A tryptophan sits in a loop of this target, just past a tyrosine and a run of aspartates, with its large flat ring available to a binding partner. The protein is a DUF3168 domain-containing protein from Amycolatopsis, and the site consists of that loop, neighbouring loops and several strands. The binder is a helical miniprotein of 70 residues. All structures and shifts in binding described here are a computer model's predictions, not laboratory observations.

Target sequence: MLVKTLALHLASLGLVRYPPGAPGDVPPCHVVDMPDKPATAVCVYPRTSFPPDDDLSGYEWPELQVIVRTATDAGHEAGWVLAERIRLALRDTAEVTWAAGTAHVRHVFTCDANESSPLELEPQAGRRRWSVSFQIHLLTEVPAP

Starting binder sequence: HLSDKEINERIPEVDLAEVVREVYEELAEVKERDMAIIKALGGEAGRKRMRALGRLFRERIKEKIRERLS

Backbone model:
């Protein structure tokens, strides 16, 4: 699952902790579903389910969204700063390996940010949320055993 | 002239990573320009433009595969 691949990659960069129970002073990262607790968390979502385009097997172009949520008492900048760090770490990527040494390893040919800065979303029960999204171009690989 | 189906059946005969790399090198300036426009548009308009860029890359990749298989 590409969402797990990205979560593992962000953890390897020290930006989040994944699985969410892993130790660290950075926010927990979830995939697909962001739980109500803790108040500060990150989640990776599949943004677009492109209909299967049968015209080129082995070349995929999924879109992923990363949402950063912060506690109500966090400063305005805390969520934006983390979201911006994620955006800068992933944008303009060429031929990199994500999640090396795991069952979710992928060779990412390119990763391009869709936004020039994090977008603020409607808050969730007073908890501010920031969104960054990416178009990812990758070759299908058999995951490493 | 190979169909999309024939291309997909014969992909193991080519080095797909090399093909994709060549296309990205050939379209590097187009991608740079389009990414700037995509970011300026933002939102759904930006995403629509991003999908169009992806289609351009896919068609060029198929063209290059056809050349290698011919």
């Amino acid at each position: 699952m590409l969402v797990k691949t990205l979560a593992l990659h962000l953890a390897s960069l020290g930006l989040v902790r994944y699985p969410p129970g892993a130790p660290g002073d950075v926010p927990p990262c979830h995939v697909v579903d962001m739980p109500d607790k803790p108040a500060t968390a990150v989640c990776v979502y599949p943004r677009t389910s492109f209909p299967p385009d049968d015209d080129l097997s082995g070349y995929e172009w999924p879109e992923l969204q990363v949402i950063v949520r912060t506690a109500t008492d966090a400063g305005h900048e805390a969520g934006w700063v983390l979201a911006e760090r994620i955006r800068l770490a992933l944008r303009d990527t060429a031929e990199v390996t994500w999640a090396a040494g795991t069952a979710h390893v992928r060779h990412v040919f390119t990763c391009d940010a869709n936004e020039s800065s994090p977008l603020e979303l409607e808050p969730q029960a007073g908890r501010r949320r920031w969104s960054v999204s990416f178009q990812i171009h990758l070759l299908t690989e058999v995951p490493a055993p | 002239h190979l169909s999309d189906k024939e291309i997909n059946e014969r992909i193991p005969e080519v080095d797909l990573a090399e093909v994709v790399r060549e296309v990205y090198e050939e379209l590097a300036e187009v991608k740079e320009r389009d990414m700037a426009i995509i970011k300026a548009l933002g939102g759904e308009a930006g995403r629509k433009r991003m999908r169009a860029l992806g289609r351009l890359f896919r068609e060029r990749i198929k063209e290059k595969i056809r050349e290698r298989l011919s």

At the start, the binder's helix 1 meets the target loop around Asp55, Leu56 and Ser57. Helix 2 lies across the strands, touching the target's Glu95, Phe109, Thr110, Asp112 and His137. Helix 3 reaches the target's aspartates, Tyr59 and the tryptophan, Trp61. Each step alters the current lead, meaning the best design so far, and is compared with it.

The first step, Arg21Lys in helix 2, comes out behind in the prediction. The binder's arginine forms a salt bridge with the target's Glu95 and rests against Phe109, whereas lysine only grazes Glu95. Both are positive, so charge alone seems insufficient. Arginine's longer reach and flat guanidinium group probably let it serve an acid and an aromatic ring at once.

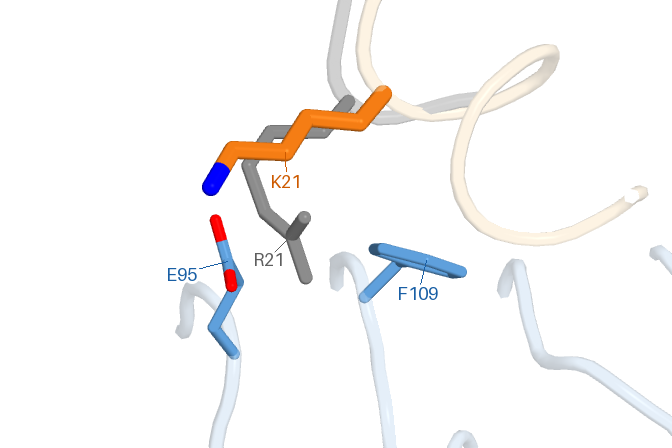
Arg21Lys beside the target's Glu95 and Phe109, with the old side chain in gray, the new one in orange and target residues in blue. Throughout, dashed lines are the polar contacts of just the one model drawn; the text goes by what most predictions agree on, which may be fewer bonds.

Leu53Phe, in helix 3, also lands behind. Neither side chain makes a steady contact with the target. Elsewhere, the binder's Phe57 picks up the target's Tyr59 and His137, while binder Tyr24 loses its hydrogen bond to Tyr59. The larger ring may disturb its neighbours, but the contacts offer no direct explanation.

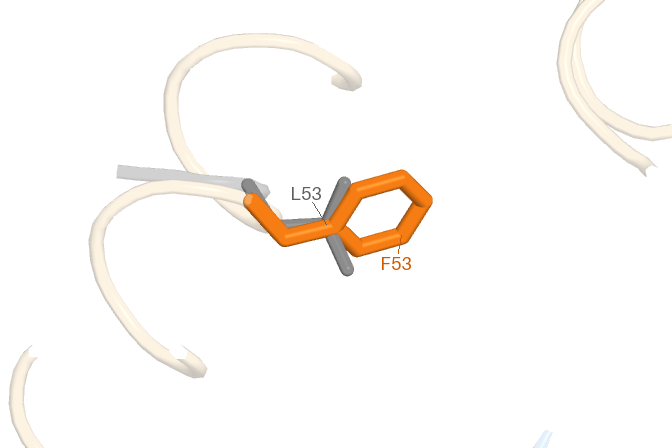
Leu53Phe, with no target residue near enough to be drawn.

With Gly54Lys, next along helix 3, the prediction is about level. Glycine has no steady contact. Lysine forms a salt bridge with the target's Asp53, lies against Trp61, and hydrogen bonds to the Trp61 backbone and to Gln135. However, binder Asn8 and Tyr24 each lose a hydrogen bond, which may offset these gains. The change is not kept.

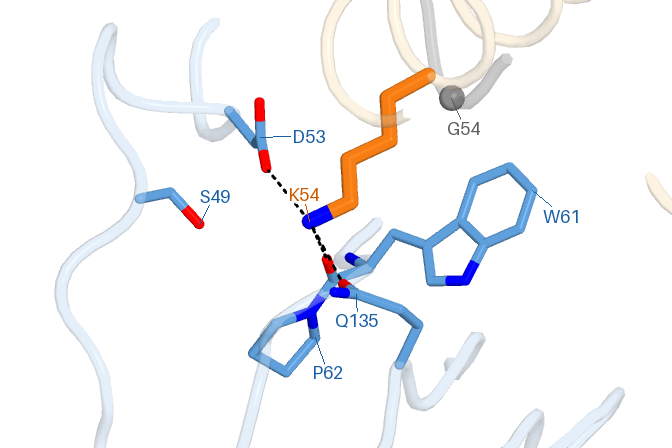
Gly54Lys with the target's Asp53, Trp61 and Gln135.

Lys62Asn, also in helix 3, falls far behind in the prediction. The lysine packs against the target's Asp55 and pairs with its charge. With asparagine, the model cannot place the binder reliably, so there are no new contacts to read. A short, neutral side chain plausibly deprives the binder of an anchor on the acidic loop.

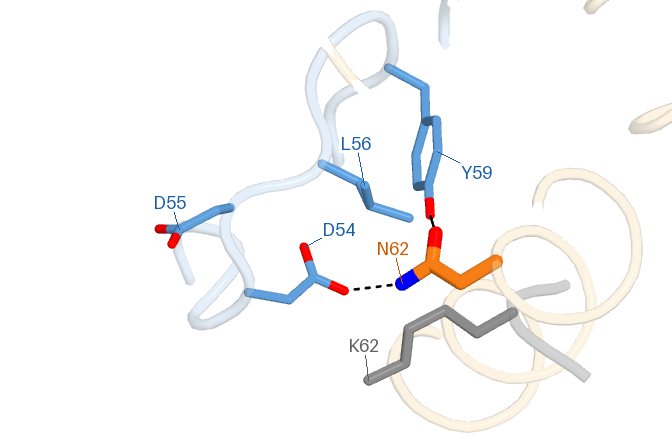
Lys62Asn near the target's Asp54, Asp55, Leu56 and Tyr59.

Tyr24Leu, in helix 2, comes out far ahead and becomes the current lead. Tyrosine hydrogen bonds to the target's Tyr59 and His137 and packs against Phe109, Thr110 and His137. Leucine gives up both bonds but keeps the packing. Meanwhile, binder Ala17 reaches Phe109, Lys39 reaches Glu115 and Met50 reaches Trp61. A smaller nonpolar side chain may let the helices settle better against the target. Hydrogen bonds are not automatically worth keeping, since polar groups must give up water to form them.

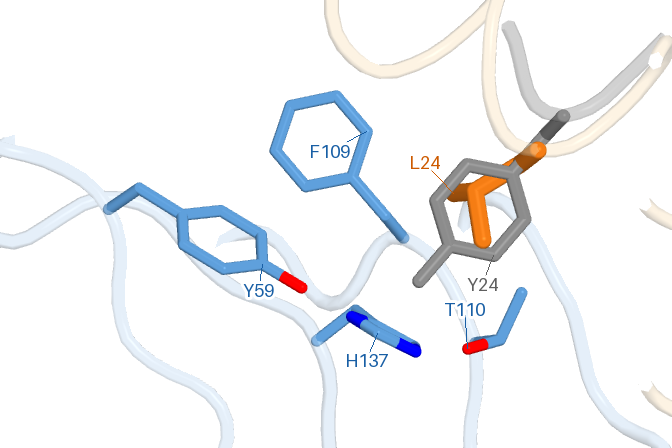
Tyr24Leu among the target's Tyr59, Phe109, Thr110 and His137.

Ala52Val in helix 3 leaves the prediction essentially unchanged. Neither residue has a steady contact with the target, so the extra bulk has nothing there to act on. Alanine stays.

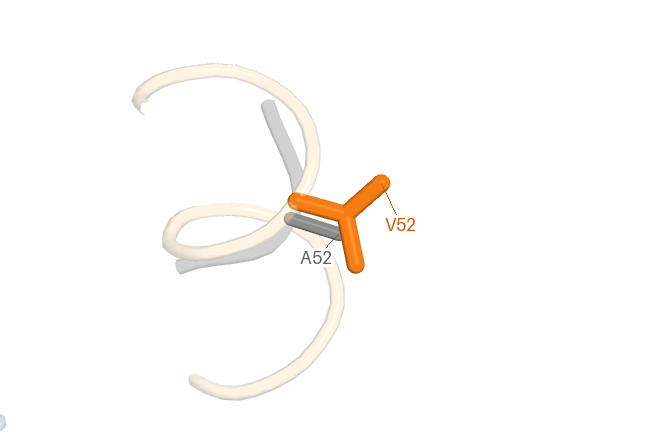
Ala52Val, with no target residue close enough to show.

The prediction puts Ala17Trp, in helix 2, far behind. Alanine touches only the target's Phe109, while tryptophan spreads over His107, Phe109, Leu139 and Pro143. Yet binder Arg21, one turn away, stops packing against Glu95, and Asn8 loses a hydrogen bond to Ser57. The big ring probably displaces the binder from a better fit, even though it touches more of the target itself.

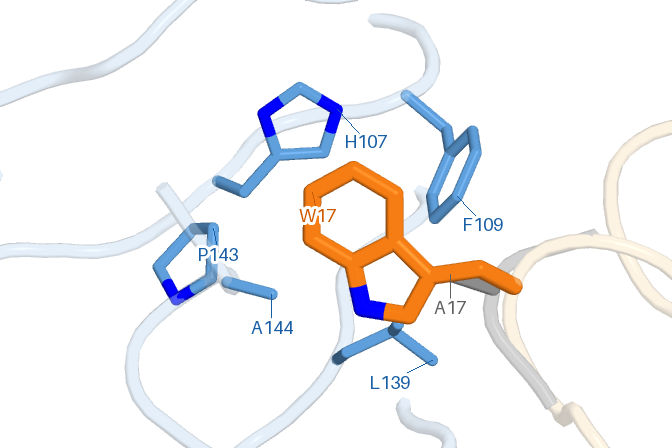
Ala17Trp with the target's His107, Phe109, Leu139 and Pro143.

The next step combines Gly54Lys and Arg60Lys in helix 3, and it comes out ahead. Both changes enter the current lead. Where glycine only brushes the target's Phe50 and Trp61, Lys54 lays its chain against Trp61 and hydrogen bonds to that residue's backbone and to Gln135. Binder Lys31 now touches Trp61 and Thr110 too. Position 60 has no steady target contact before or after. Lys54 is the more visible explanation, but alone it made no difference while Tyr24 was present, and Arg60Lys is not tested separately, so the credit belongs to the pair.

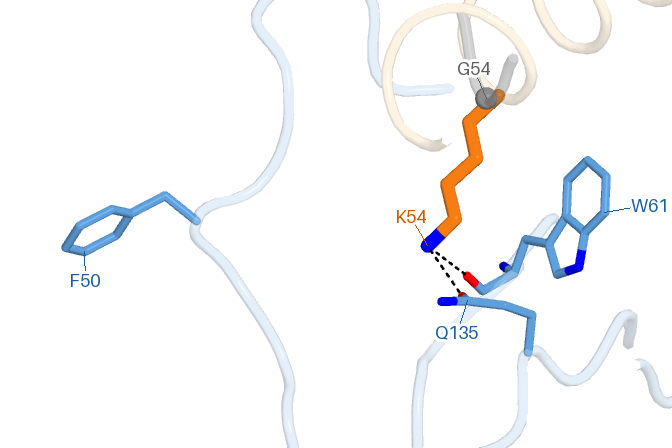
Gly54Lys with the target's Phe50, Trp61 and Gln135.

Met50His, in helix 3, drops far behind in the prediction. Both side chains pack against the target's Trp61 and Gln135, so the partners alone do not explain the result. Methionine is flexible and nonpolar, and may mould to the tryptophan better than a rigid, polar ring can. The effect also seems to spread, as binder Arg58 stops packing against Pro52 and Asp54, and Lys39 leaves Glu115.

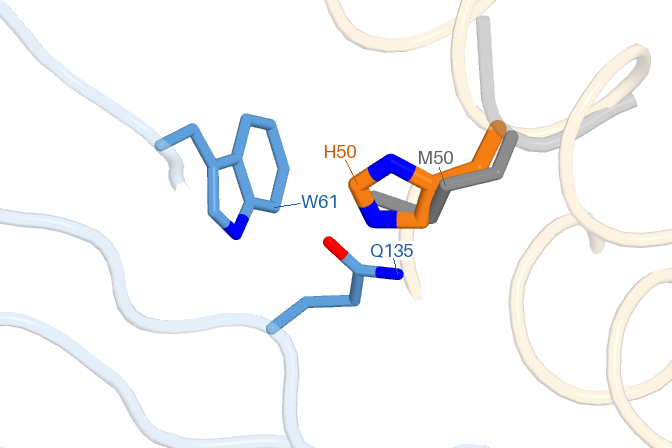
Met50His against the target's Trp61 and Gln135.

Arg21Pro comes out behind the current lead. Proline still touches the target's Phe109, but the salt bridge and packing with Glu95 disappear, and binder Ala17 loses Phe109. Proline can strain a helix, although the loss it shares with the earlier lysine is the pairing with Glu95, which makes that the simpler explanation.

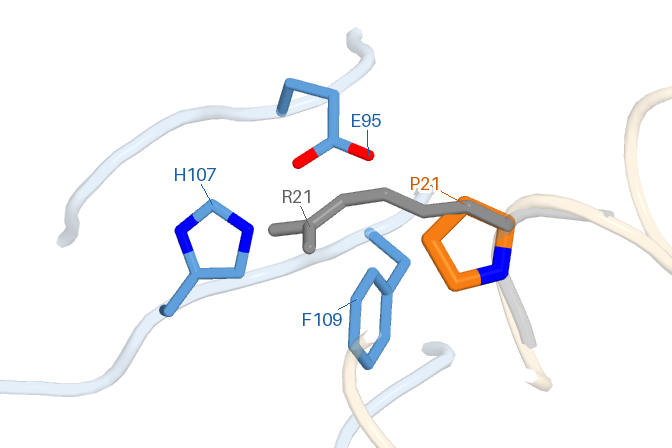
Arg21Pro near the target's Glu95, His107 and Phe109.

Glu29Pro, further along helix 2, makes no real difference to the prediction. Neither residue holds a steady target contact, and the only addition is binder Ala17 touching Pro143. The model tolerates proline here, though that says little about how stable the real helix would be. The change is set aside.

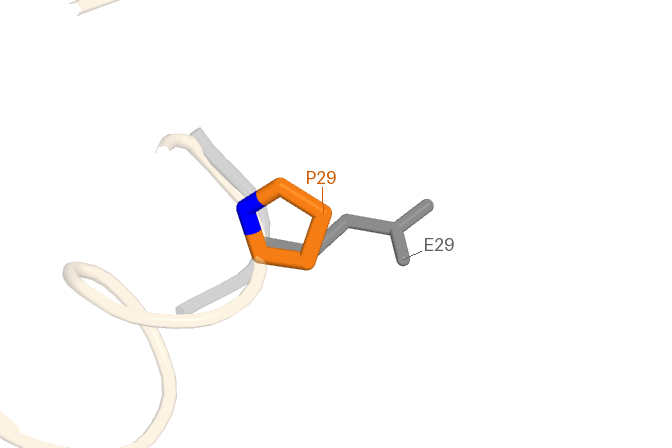
Glu29Pro, with no target residue within drawing distance.

Lys31Leu in helix 2 ends up far behind. Lysine packs against the target's Trp61 and Thr110 with its hydrocarbon chain and forms a salt bridge with Asp112 through its tip. Leucine keeps only Trp61, and binder Arg21, Leu24 and Lys39 each lose a contact as well. This position appears to need both parts of a lysine, the nonpolar stem and the charged end.

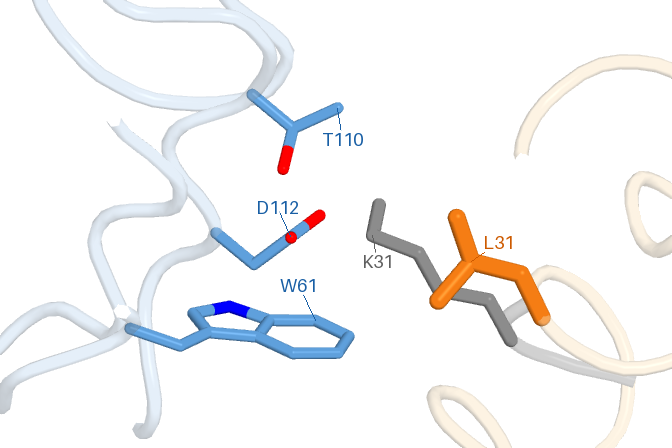
Lys31Leu with the target's Trp61, Thr110 and Asp112.

Together, Met35Arg in helix 2 and Ile61Phe in helix 3 come out far behind in the prediction. Arg35 keeps methionine's packing against the target's Asp112 and adds a hydrogen bond to the Ala113 backbone, but forms no salt bridge. The binder's Phe61 keeps isoleucine's contact with Tyr59 while trading Leu56 for Ser57. Binder Asn8, Lys31 and Lys39 each lose a packing contact. Either larger side chain could be upsetting the fit, and this step cannot tell which.

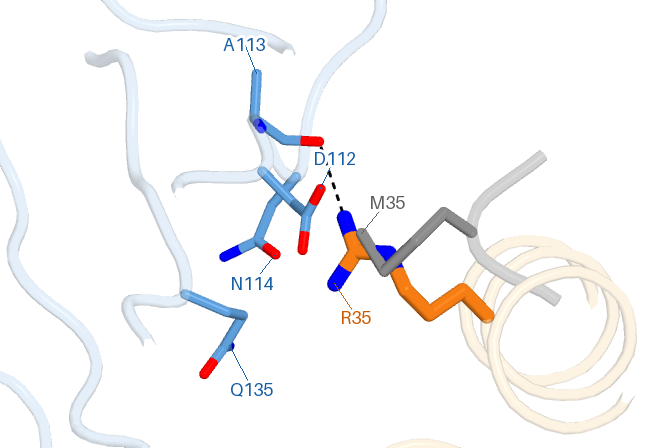
Met35Arg near the target's Asp112, Ala113, Asn114 and Gln135.

Arg58Phe, in helix 3, falls behind. Arginine packs against the target's Pro52, Asp54 and Tyr59 and forms a salt bridge with Asp54. Phenylalanine touches Asp54, Asp55, Leu56 and Tyr59, but has no charge to offer. Covering aspartates with a nonpolar ring is probably a poor exchange for pairing with one of them.

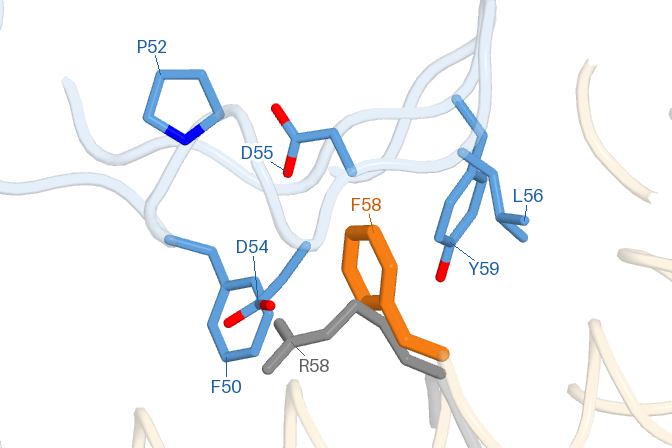
Arg58Phe beside the target's Pro52, Asp54, Asp55, Leu56 and Tyr59.

Asp4Thr in helix 1, combined with Lys39Arg in helix 2, comes out about even. The aspartate hardly reaches the target's Asp54, whereas threonine packs against it and makes a hydrogen bond. Arg39 keeps lysine's contact with Glu115, adds Asn114 and bonds to the Ala113 backbone. Against this, binder Arg58 loses its salt bridge with Asp54, and Lys31 loses Thr110. Gains and losses may cancel, and neither change is carried forward.

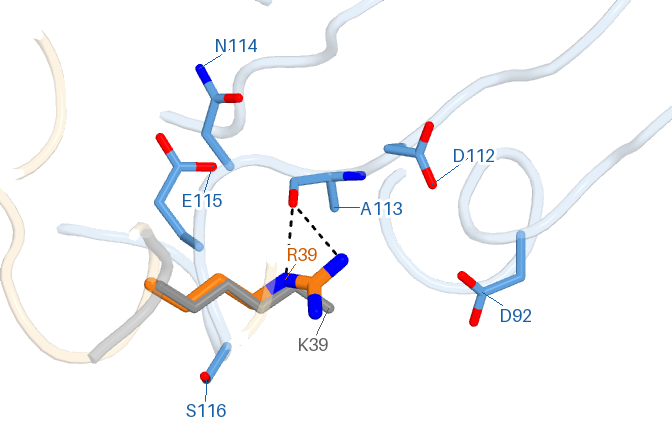
Lys39Arg near the target's Asp112, Ala113, Asn114 and Glu115.

Leu16Phe with Arg21Lys, both in helix 2, lands far behind in the prediction. Phe16 keeps leucine's contact with the target's Leu139 and adds Tyr59, while Lys21 again gives up Phe109 and the salt bridge with Glu95. Binder Ile11 also loses Ser57. Arg21Lys alone cost less, which hints that the ring adds a penalty, but that comparison was made on an earlier lead.

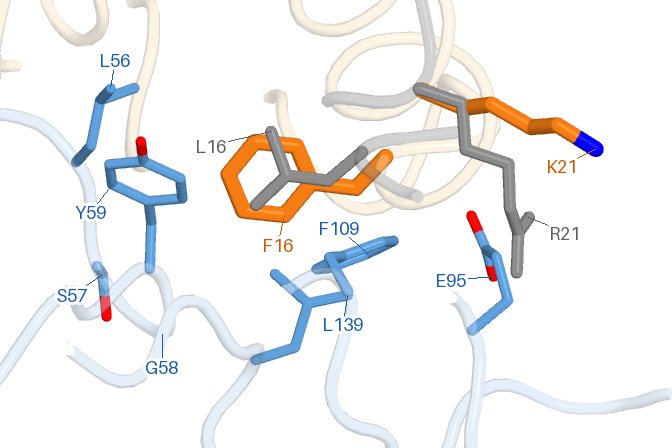
Leu16Phe and Arg21Lys with the target's Tyr59, Glu95, Phe109 and Leu139.

Leu16Tyr with Arg21Ala likewise comes out far behind. Tyr16 retains the target's Leu139 and hydrogen bonds to the Ser57 backbone, but Ala21 is too short to do more than graze Glu95 and Phe109. Binder Ile11 once more loses Ser57, suggesting that a ring at position 16 crowds this loop. Because both aromatic variants also lack Arg21, their own effect remains uncertain.

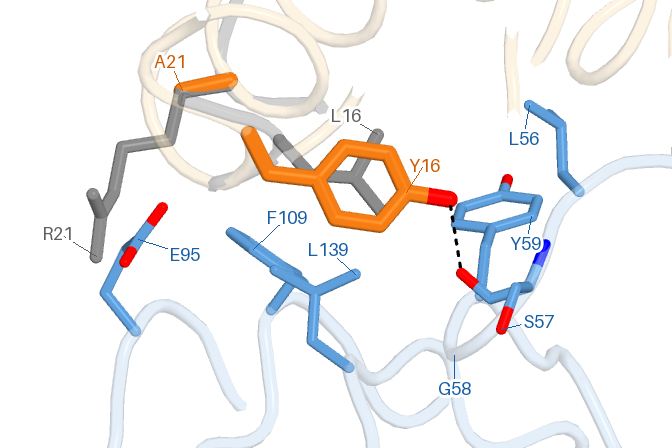
Leu16Tyr and Arg21Ala with the target's Ser57, Glu95, Phe109 and Leu139.

The best design overall carries Tyr24Leu, Gly54Lys and Arg60Lys. It comes out far ahead of the start in the prediction, and the model places its interface with confidence.

Final binder sequence: HLSDKEINERIPEVDLAEVVREVLEELAEVKERDMAIIKALGGEAGRKRMRALKRLFREKIKEKIRERLS

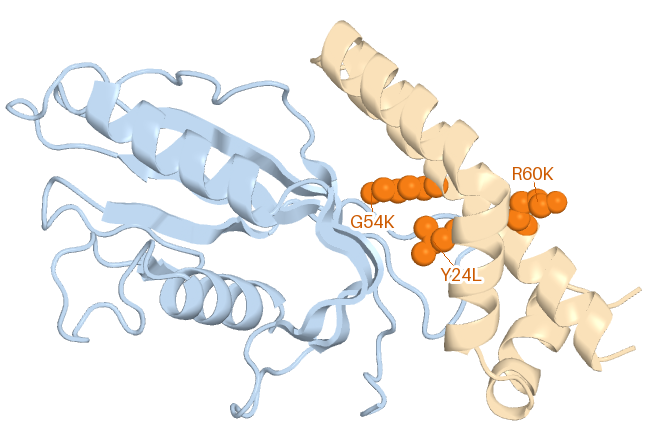
The whole final complex, with the target in pale blue, the binder in pale orange and the side chains that differ from the start as orange spheres.

The predictions favor a binder that combines close nonpolar packing with long, positive side chains directed at the target's acids. On the strands, they favor leucine over tyrosine at binder position 24, next to the target's Thr110, and a small residue at position 17, next to Phe109. Around the target's Trp61, they favor flexible chains: methionine at binder position 50, lysine at 31, and lysine at 54, which gains in a design also carrying Leu24 and Lys60. The binder's Leu53 and Phe57 complete that cluster, while its Ile11, Leu16, Val20 and Ile61 cover the target's Leu56, Tyr59 and Leu139.

The favored charge pairs are binder Arg21 with target Glu95, Lys31 with Asp112, and Arg58 and Lys62 with the acidic loop, at Asp54 in the final model. Every tested replacement of these residues lowers predicted binding, even lysine for arginine at 21. The predictions also argue against placing rings at binder positions 17, 50, 53 and 58, and less certainly at 16 and 61. Positions 29 and 52, which make no steady contact with the target, tolerate the changes tried but gain nothing from them.